Designing an antibody Fv against a putative Bacteroidota nuclease

The surface covered by this antibody Fv combined a helix face, neighbouring strands and exposed loops, with hydrophobic side chains lying beside charged ones. It belonged to a putative nuclease of a predicted toxin-antitoxin system from Bacteroidota. All structures and binding effects described here were computed, not observed.

Target sequence: MRFVSDESVDAPIVQKLREDGYEIFSIAEQSHGISDEQVLAIAHEKDALLITQDKDFGELVYRLGKAHHGVMLLRLVGLNPSAKADLCLTVVNQHKHELPGAFTVVYKDFVKIRKGQ

Starting design: VH: EVQLVESGGGLVQPGGSLRLSCAASGFDSSKSNFNWVRQAPGKGLEWVGEIFNLVYNYTTHYAESVKGRFTISRDDSKNSLYLQMNSLKTEDTAVYYCAREVGIEIGDDRETGGLDPWGQGTTVTVSS VL: DIVMTQTPLSLSVTPGQPASISCKSSQSLVDDDGYTYLNWVLQKPGQSPQRLIYELSKRDSGVPDRFSGSGSGTDFTLKISRVEAEDVGVYYCMQFYQDYTFGQGTKLEIK

Predicted structure:
Amino acid sequence: MRFVSDESVDAPIVQKLREDGYEIFSIAEQSHGISDEQVLAIAHEKDALLITQDKDFGELVYRLGKAHHGVMLLRLVGLNPSAKADLCLTVVNQHKHELPGAFTVVYKDFVKIRKGQ
Amino acid sequence: EVQLVESGGGLVQPGGSLRLSCAASGFDSSKSNFNWVRQAPGKGLEWVGEIFNLVYNYTTHYAESVKGRFTISRDDSKNSLYLQMNSLKTEDTAVYYCAREVGIEIGDDRETGGLDPWGQGTTVTVSS
Amino acid sequence: DIVMTQTPLSLSVTPGQPASISCKSSQSLVDDDGYTYLNWVLQKPGQSPQRLIYELSKRDSGVPDRFSGSGSGTDFTLKISRVEAEDVGVYYCMQFYQDYTFGQGTKLEIK
């Protein structure tokens, strides 16, 4: 399973996923000034699941109909970056088979997975 | 009714250990995250740590003042959570509260609403 | 760590008079969506803490409308338009933007 993370995703999250053996392309490590549409296109080109903290990706997917191979939106304010990384890795490990193609929202107390058509 | 009840407080010598319990009732406690907060005599409130629900495999996080000495655990089959306190110090003397983390819906989103309810508290005294 | 600073630490009010409690955070408690991670907690004499105001300004169930919360980014205020005897206790502001941190508390007494 491949991931792309945008500029909103904390470095400890990226590092934690890599340490557990996941392939992740971090836009924050590569470039600046990339639009949300460009980020989504990069994830689509790479057949990768997008990880982000930016709610604007919800609009791009649902209202504007942009193509994707899965989006995982992190809504984890209230935690330090290391704790966010632990929770993010837990969700990835538990939901490997459900995350591809889904729009997933990760809350502090609940995970909402919306499967695509 | 939604309720949290702490127990297990008492008098213990410095360096000793104590295990507190918190019994939850009136809601599905297995879906909630929980916190311990303490209050030293005549002082304000201090967060101790939190434990997440099964969604996050019961992950725990702690205040620096208790890291390595305190352990939070839970048993969802008993609707209970626990605080194991080791290597106790006189500054750990306090009333200990358990509190539920509340989720609130805002439009199509969900946010943390803070701590509600709180238990009645249980008193821990660390003294020679 | 986010530090919460309350003023005053003690307040003595004649019944029927207004009260105002200030709370300042060492950093912004507002996320990109405009949600403010600030609650007010009341501990009445001999009781456990209870949530009073959530989401900056929303009164919890059973809280009289004489209580109001307001603020911006780092500066927050709890106002009681007309203090009553039942309002005695210690008021805490609480941030939950990163872990949980409380102000020192403001003890409200009737004079």
């Amino acid at each position: 399973m491949r991931f792309v993370s945008d500029e909103s995703v904390d470095a400890p999250i990226v590092q934690k996923l890599r340490e557990d053996g996941y392939e992740i392309f971090s836009i924050a490590e590569q470039s600046h000034g990339i639009s949300d549409e460009q980020v989504l296109a990069i994830a689509h080109e790479k057949d990768a699941l997008l990880i982000t903290q930016d709610k604007d990706f919800g609009e791009l997917v649902y209202r504007l109909g942009k193509a994707h191979h899965g989006v995982m939106l992190l809504r984890l304010v209230g935690l330090n970056p290391s704790a966010k990384a632990d929770l993010c890795l837990t969700v990835v490990n538990q939901h490997k088979h459900e995350l591809p193609g889904a729009f997933t929202v990760v809350y502090k107390d609940f995970v909402k997975i919306r499967k695509g058509q | 009714e939604v309720q949290l009840v702490e127990s297990g407080g008492g008098l213990v010598q410095p360096g000793g250990s104590l295990r507190l319990s918190c019994a939850a009732s009136g809601f599905d406690s297995s879906k909630s995250n929980f916190n311990w907060v303490r209050q030293a005599p005549g002082k304000g409130l201090e967060w101790v740590g939190e434990i997440f629900n099964l969604v996050y495999n019961y992950t725990t996080h702690y205040a620096e003042s208790v890291k390595g000495r305190f352990t939070i655990s839970r048993d969802d089959s008993k609707n209970s959570l626990y605080l194991q306190m080791n290597s106790l110090k006189t500054e750990d003397t306090a009333v200990y509260y358990c509190a539920r983390e509340v989720g609130i819906e805002i439009g199509d989103d969900r946010e943390t609403g803070g701590l509600d309810p709180w238990g009645q508290g249980t008193t821990v005294t660390v003294s020679s | 760590d986010i530090v919460m600073t309350q003023t005053p630490l003690s307040l003595s009010v004649t019944p029927g008079q207004p009260a105002s409690i200030s709370c300042k955070s060492s950093q912004s408690l507002v996320d990109d969506d405009g949600y403010t991670y600030l609650n007010w907690v009341l501990q009445k004499p001999g009781q456990s803490p209870q949530r009073l105001i959530y989401e900056l300004s929303k009164r919890d169930s059973g809280v009289p409308d004489r209580f109001s919360g307001s603020g911006s980014g780092t500066d927050f205020t709890l106002k009681i338009s007309r203090v009553e005897a039942e309002d005695v206790g210690v008021y805490y502001c609480m941030q939950f933007y990163q872990d949980y941190t409380f102000g020192q508390g403001t003890k409200l007494e009737i004079k």

Numbering runs sequentially along each chain, not by an antibody scheme. Binder residues carry the label VH or VL, and unlabelled residues belong to the target. Each variant was made from the best design so far, called the parent.

What VH N53Y did, basically, was reduce predicted binding sharply. In CDR-H2, VH Asn53 had hydrogen-bonded to the backbone of target Asp109. The variant could not be placed reliably on the target, perhaps because a bulky ring could not reproduce that short polar link.

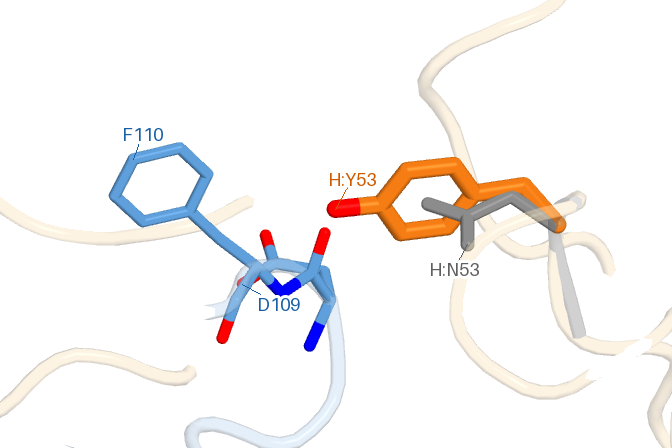
VH N53Y, laid onto the parent's pose near target Asp109 and Phe110, with the old side chain gray, the new one orange and target residues blue. Only one of the repeated predictions is pictured each time, with dashes for its possible hydrogen bonds; the text counts only contacts that most of the models share.

VL D33S was flagged as probably much tighter than the parent. In CDR-L1, VL Asp33 had formed salt bridges with Lys55 and Arg75, whereas serine only grazed Arg75. However, VL Asp31 now paired with Arg75 and VH Asp109 packed against Lys55, although some VH contacts with Leu87 and Lys108 disappeared. Removing one of several crowded carboxylates may have let the others engage this basic patch better. This variant became the parent.

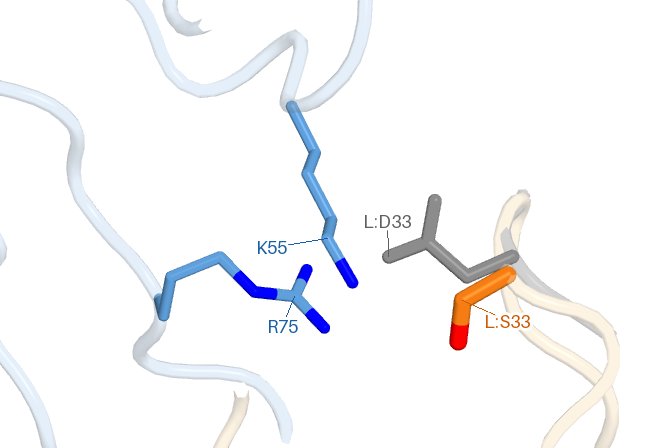
VL D33S beside target Lys55 and Arg75.

The computed binding call for VL Q98S was a loss. In CDR-L3, VL Gln98 had rested against Asn80, while serine only skimmed the loop from Gly78 to Asn80. The shorter side chain probably lacked the reach, and added VH contacts with Lys108 did not compensate.

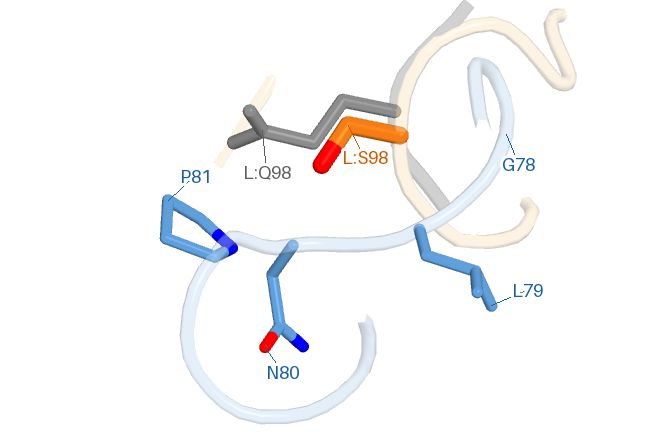
VL Q98S beside target Gly78, Leu79, Asn80 and Pro81.

Modelling VL D31E with VL Y97N suggested poorer binding. VL Glu31 lay against Val77 and gave up the salt bridge to Arg75. VL Asn97 kept the backbone hydrogen bond to Gly78 but lost the ring's packing against Val77. Contacts with Asn80, Asp86 and Thr90 also went, and either mutation could have been responsible.

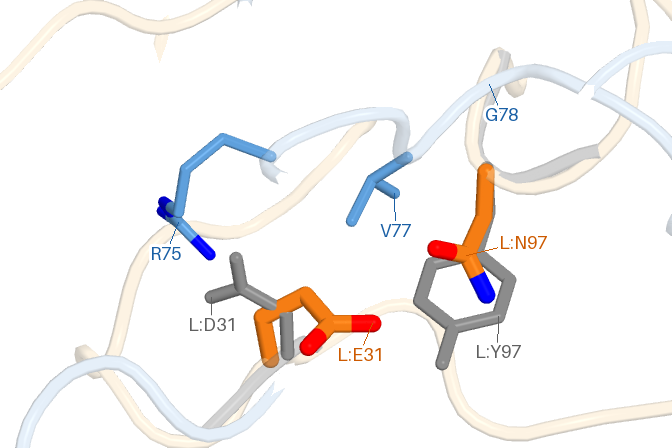
VL D31E and VL Y97N with target Arg75, Val77 and Gly78.

The variant carrying VH V102L and VH D109E was predicted to bind more strongly than its parent. In CDR-H3, VH position 102 made no lasting target contact with either side chain. VH Glu109 kept the salt bridges to Lys55 and Arg75 but dropped a hydrogen bond to Tyr107. Nearby, VH Asp108 gained a bridge to Lys55, while VH Glu111 lost one to Arg75. The longer acid may have suited the basic patch, but neither mutation was tested alone. Both were carried forward in the new parent.

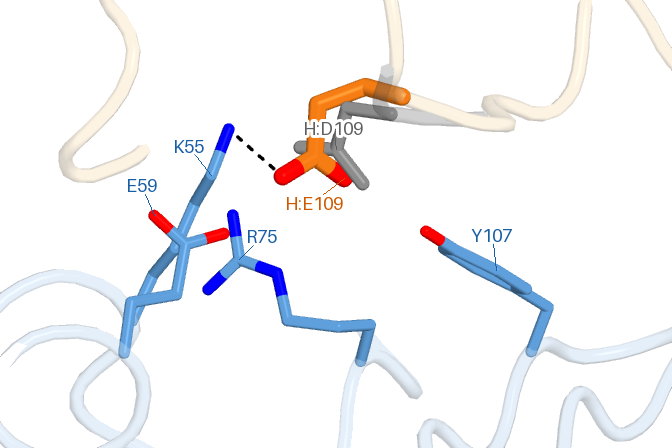
VH D109E with target Lys55, Glu59, Arg75 and Tyr107.

What VH Y56H and VL F96N did together was greatly reduce predicted binding. VH Tyr56 had nestled among Leu87, Thr90, Val91, Val106, Tyr107, Lys108 and Val111, spanning helix and strands. Histidine hydrogen-bonded to the target backbone but packed against only Leu87 and Lys108, and VH His61 lost its bond to Asp86. VL position 96 merely brushed Gly78 before and after, though an effect within the antibody remained possible.

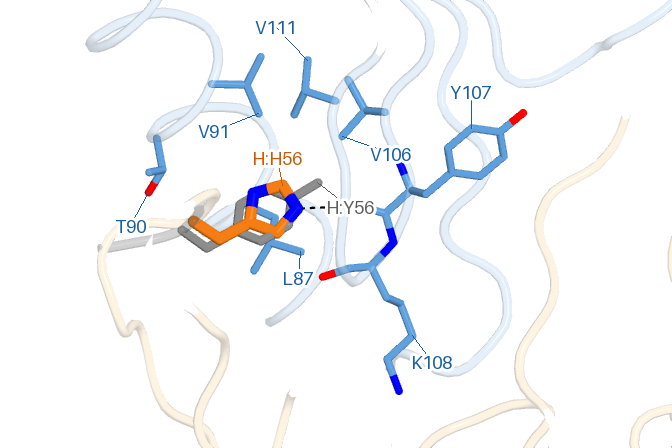
VH Y56H among target Leu87, Thr90, Val91, Val106, Tyr107, Lys108 and Val111.

VH Y56H alone was flagged as probably far looser than the parent. The same packing disappeared, so this mutation sufficed without the VL change. Backbone hydrogen bonds to both Tyr107 and Lys108 apparently could not repay the hydrophobic coverage lost with the smaller, more polar ring.

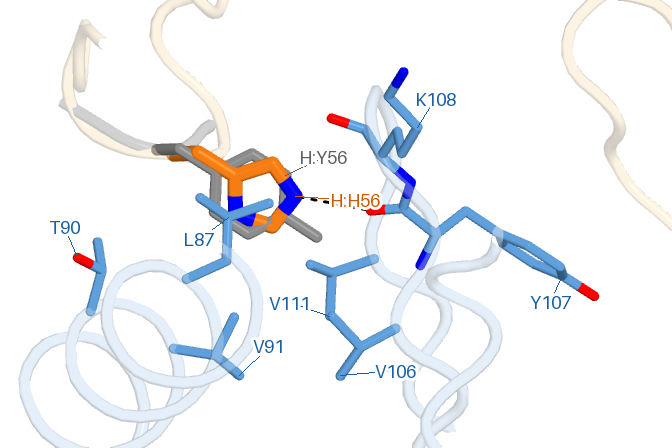
VH Y56H with target residues including Leu87, Val91, Val106 and Val111.

For VH D108G, the computed call was a loss of binding. VH Asp108 had paired with Lys55 while sitting close to the like charge of Glu59, and glycine made only glancing contact with Tyr107. The salt bridge probably outweighed the repulsion, and glycine may also have loosened the loop.

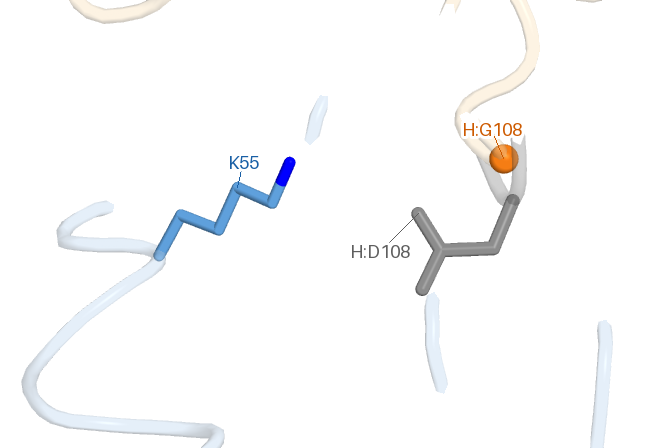
VH D108G beside target Lys55.

Modelling VH Y56H with VH E101L suggested much poorer binding. The parent's tyrosine had covered the hydrophobic patch, and VH Glu101 had formed a salt bridge with Lys108. No dependable arrangement of the complex emerged. Since the histidine was already damaging alone, the leucine's share could not be judged.

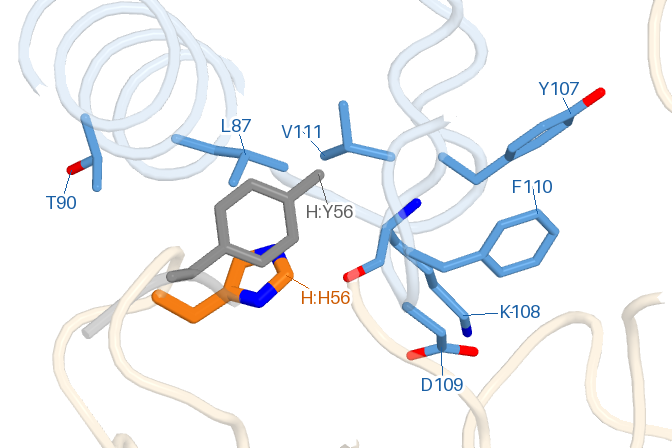
VH Y56H near target residues including Leu87, Thr90, Tyr107 and Lys108.

The VL Y97F variant was predicted to be about as strong a binder as its parent. Phenylalanine preserved both the packing against Val77 and the backbone hydrogen bond with Gly78, so the hydroxyl appeared dispensable. The parent was kept, with its tyrosine.

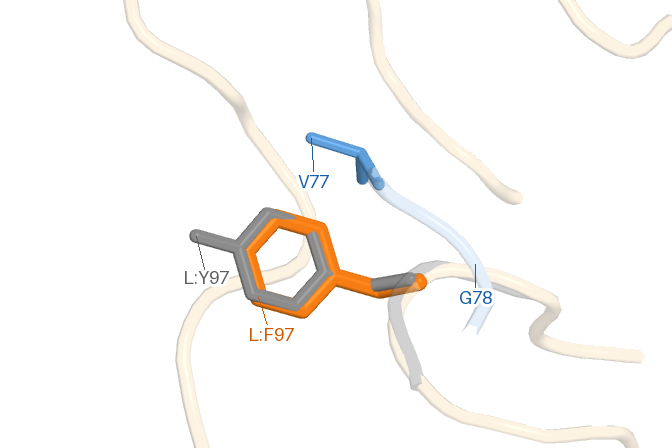
VL Y97F beside target Val77 and Gly78.

What VH T59H and VH R110F did, basically, was cut predicted binding severely. VH Thr59 had only skirted the helix, whereas VH Arg110 had lain against Tyr107, Asp109 and Phe110 and formed a salt bridge with that aspartate. Losing the charge pair was a plausible cause, but so was crowding by histidine, and the variant gave no trustworthy structure to inspect.

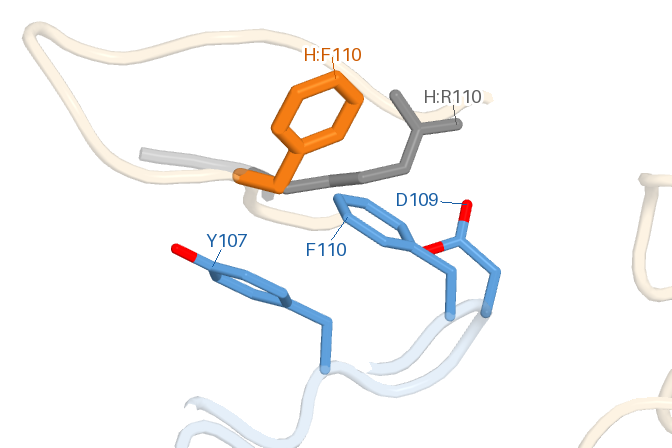
VH R110F with target Tyr107, Asp109 and Phe110.

VH E109R was flagged as probably much looser than the parent. VH Glu109 had bridged Lys55 and Arg75, while arginine found no stable contact. Reversing the charge likely turned attraction into repulsion, consistent with both aspartate and glutamate having formed salt bridges here.

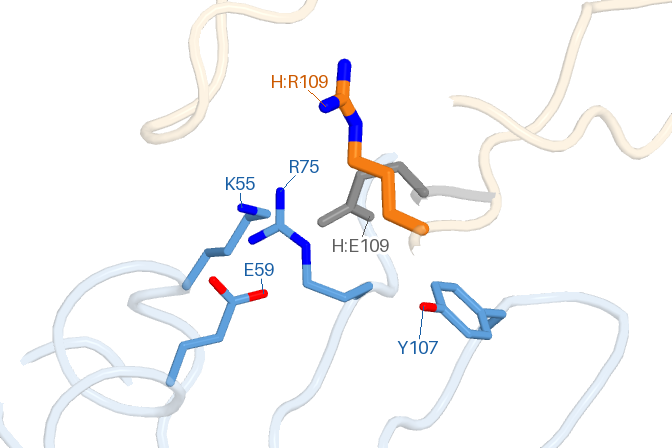
VH E109R with target Lys55, Glu59, Arg75 and Tyr107.

The computed call for VH N33V with VH N53D was a large loss of binding. The two asparagines had hydrogen-bonded to the backbones of Lys108 and Asp109, respectively. Neither valine nor charged aspartate offers a side-chain hydrogen-bond donor, which may explain why no convincing complex was modelled. Their separate effects remained unknown.

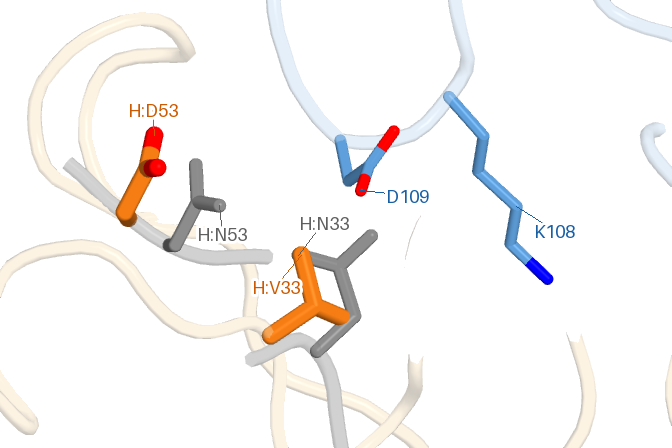
VH N33V and VH N53D beside target Lys108 and Asp109.

Modelling VL Y37W suggested far poorer binding. In CDR-L1, VL Tyr37 had leaned on Val77, but tryptophan held no consistent contact and the antibody shifted on the target. The larger ring probably did not fit the available space.

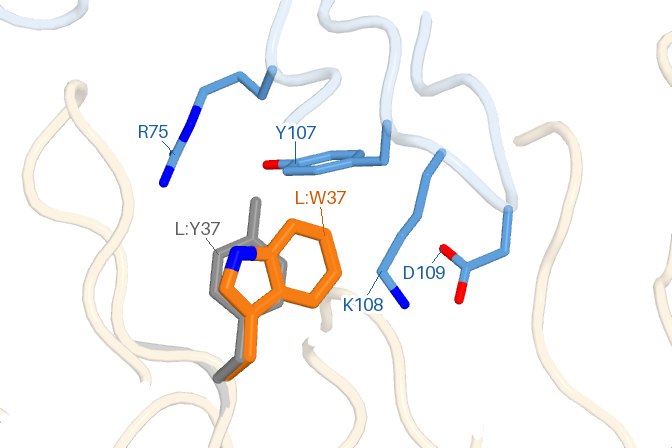
VL Y37W, with the parent laid onto the variant's pose, near target Arg75, Tyr107, Lys108 and Asp109.

The best design overall carried VL D33S, VH V102L and VH D109E. It was predicted to bind far better than the starting design, with a confidently modelled interface.

Final design: VH: EVQLVESGGGLVQPGGSLRLSCAASGFDSSKSNFNWVRQAPGKGLEWVGEIFNLVYNYTTHYAESVKGRFTISRDDSKNSLYLQMNSLKTEDTAVYYCARELGIEIGDERETGGLDPWGQGTTVTVSS VL: DIVMTQTPLSLSVTPGQPASISCKSSQSLVDDSGYTYLNWVLQKPGQSPQRLIYELSKRDSGVPDRFSGSGSGTDFTLKISRVEAEDVGVYYCMQFYQDYTFGQGTKLEIK

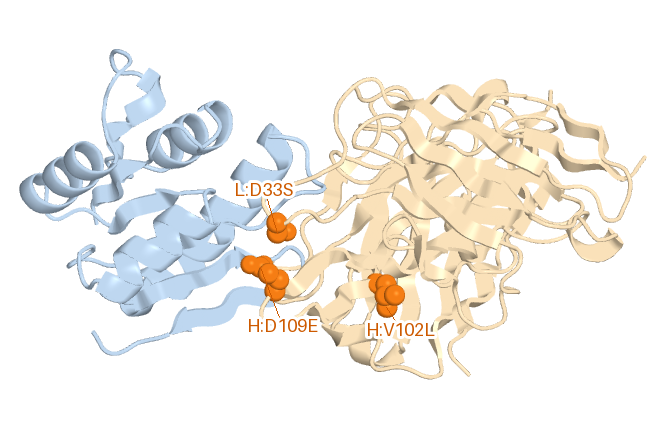
The final complex, with the target pale blue, the binder pale orange and side chains that differ from the start as orange spheres.

Taken together, the predictions favored tyrosine at VH 56, spread across the hydrophobic patch around Leu87, Val91, Val106 and Val111. They favored acids at VH 108 and VH 109 facing the basic patch of Lys55 and Arg75, but serine over a further aspartate at VL 33. At the Lys108 and Asp109 turn, the preferred design retained VH Asn53, along with VH Asn33, VH Glu101 and VH Arg110, although those three were changed only in double mutants. Along the loop from Val77 to Asn80, the models preferred tyrosine at VL 37 and glutamine at VL 98, and accepted either tyrosine or phenylalanine at VL 97. The changes they argued against were a positive charge at VH 109, added bulk at VH 53 or VL 37, and smaller side chains that surrendered contacts at VH 56, VH 108 or VL 98.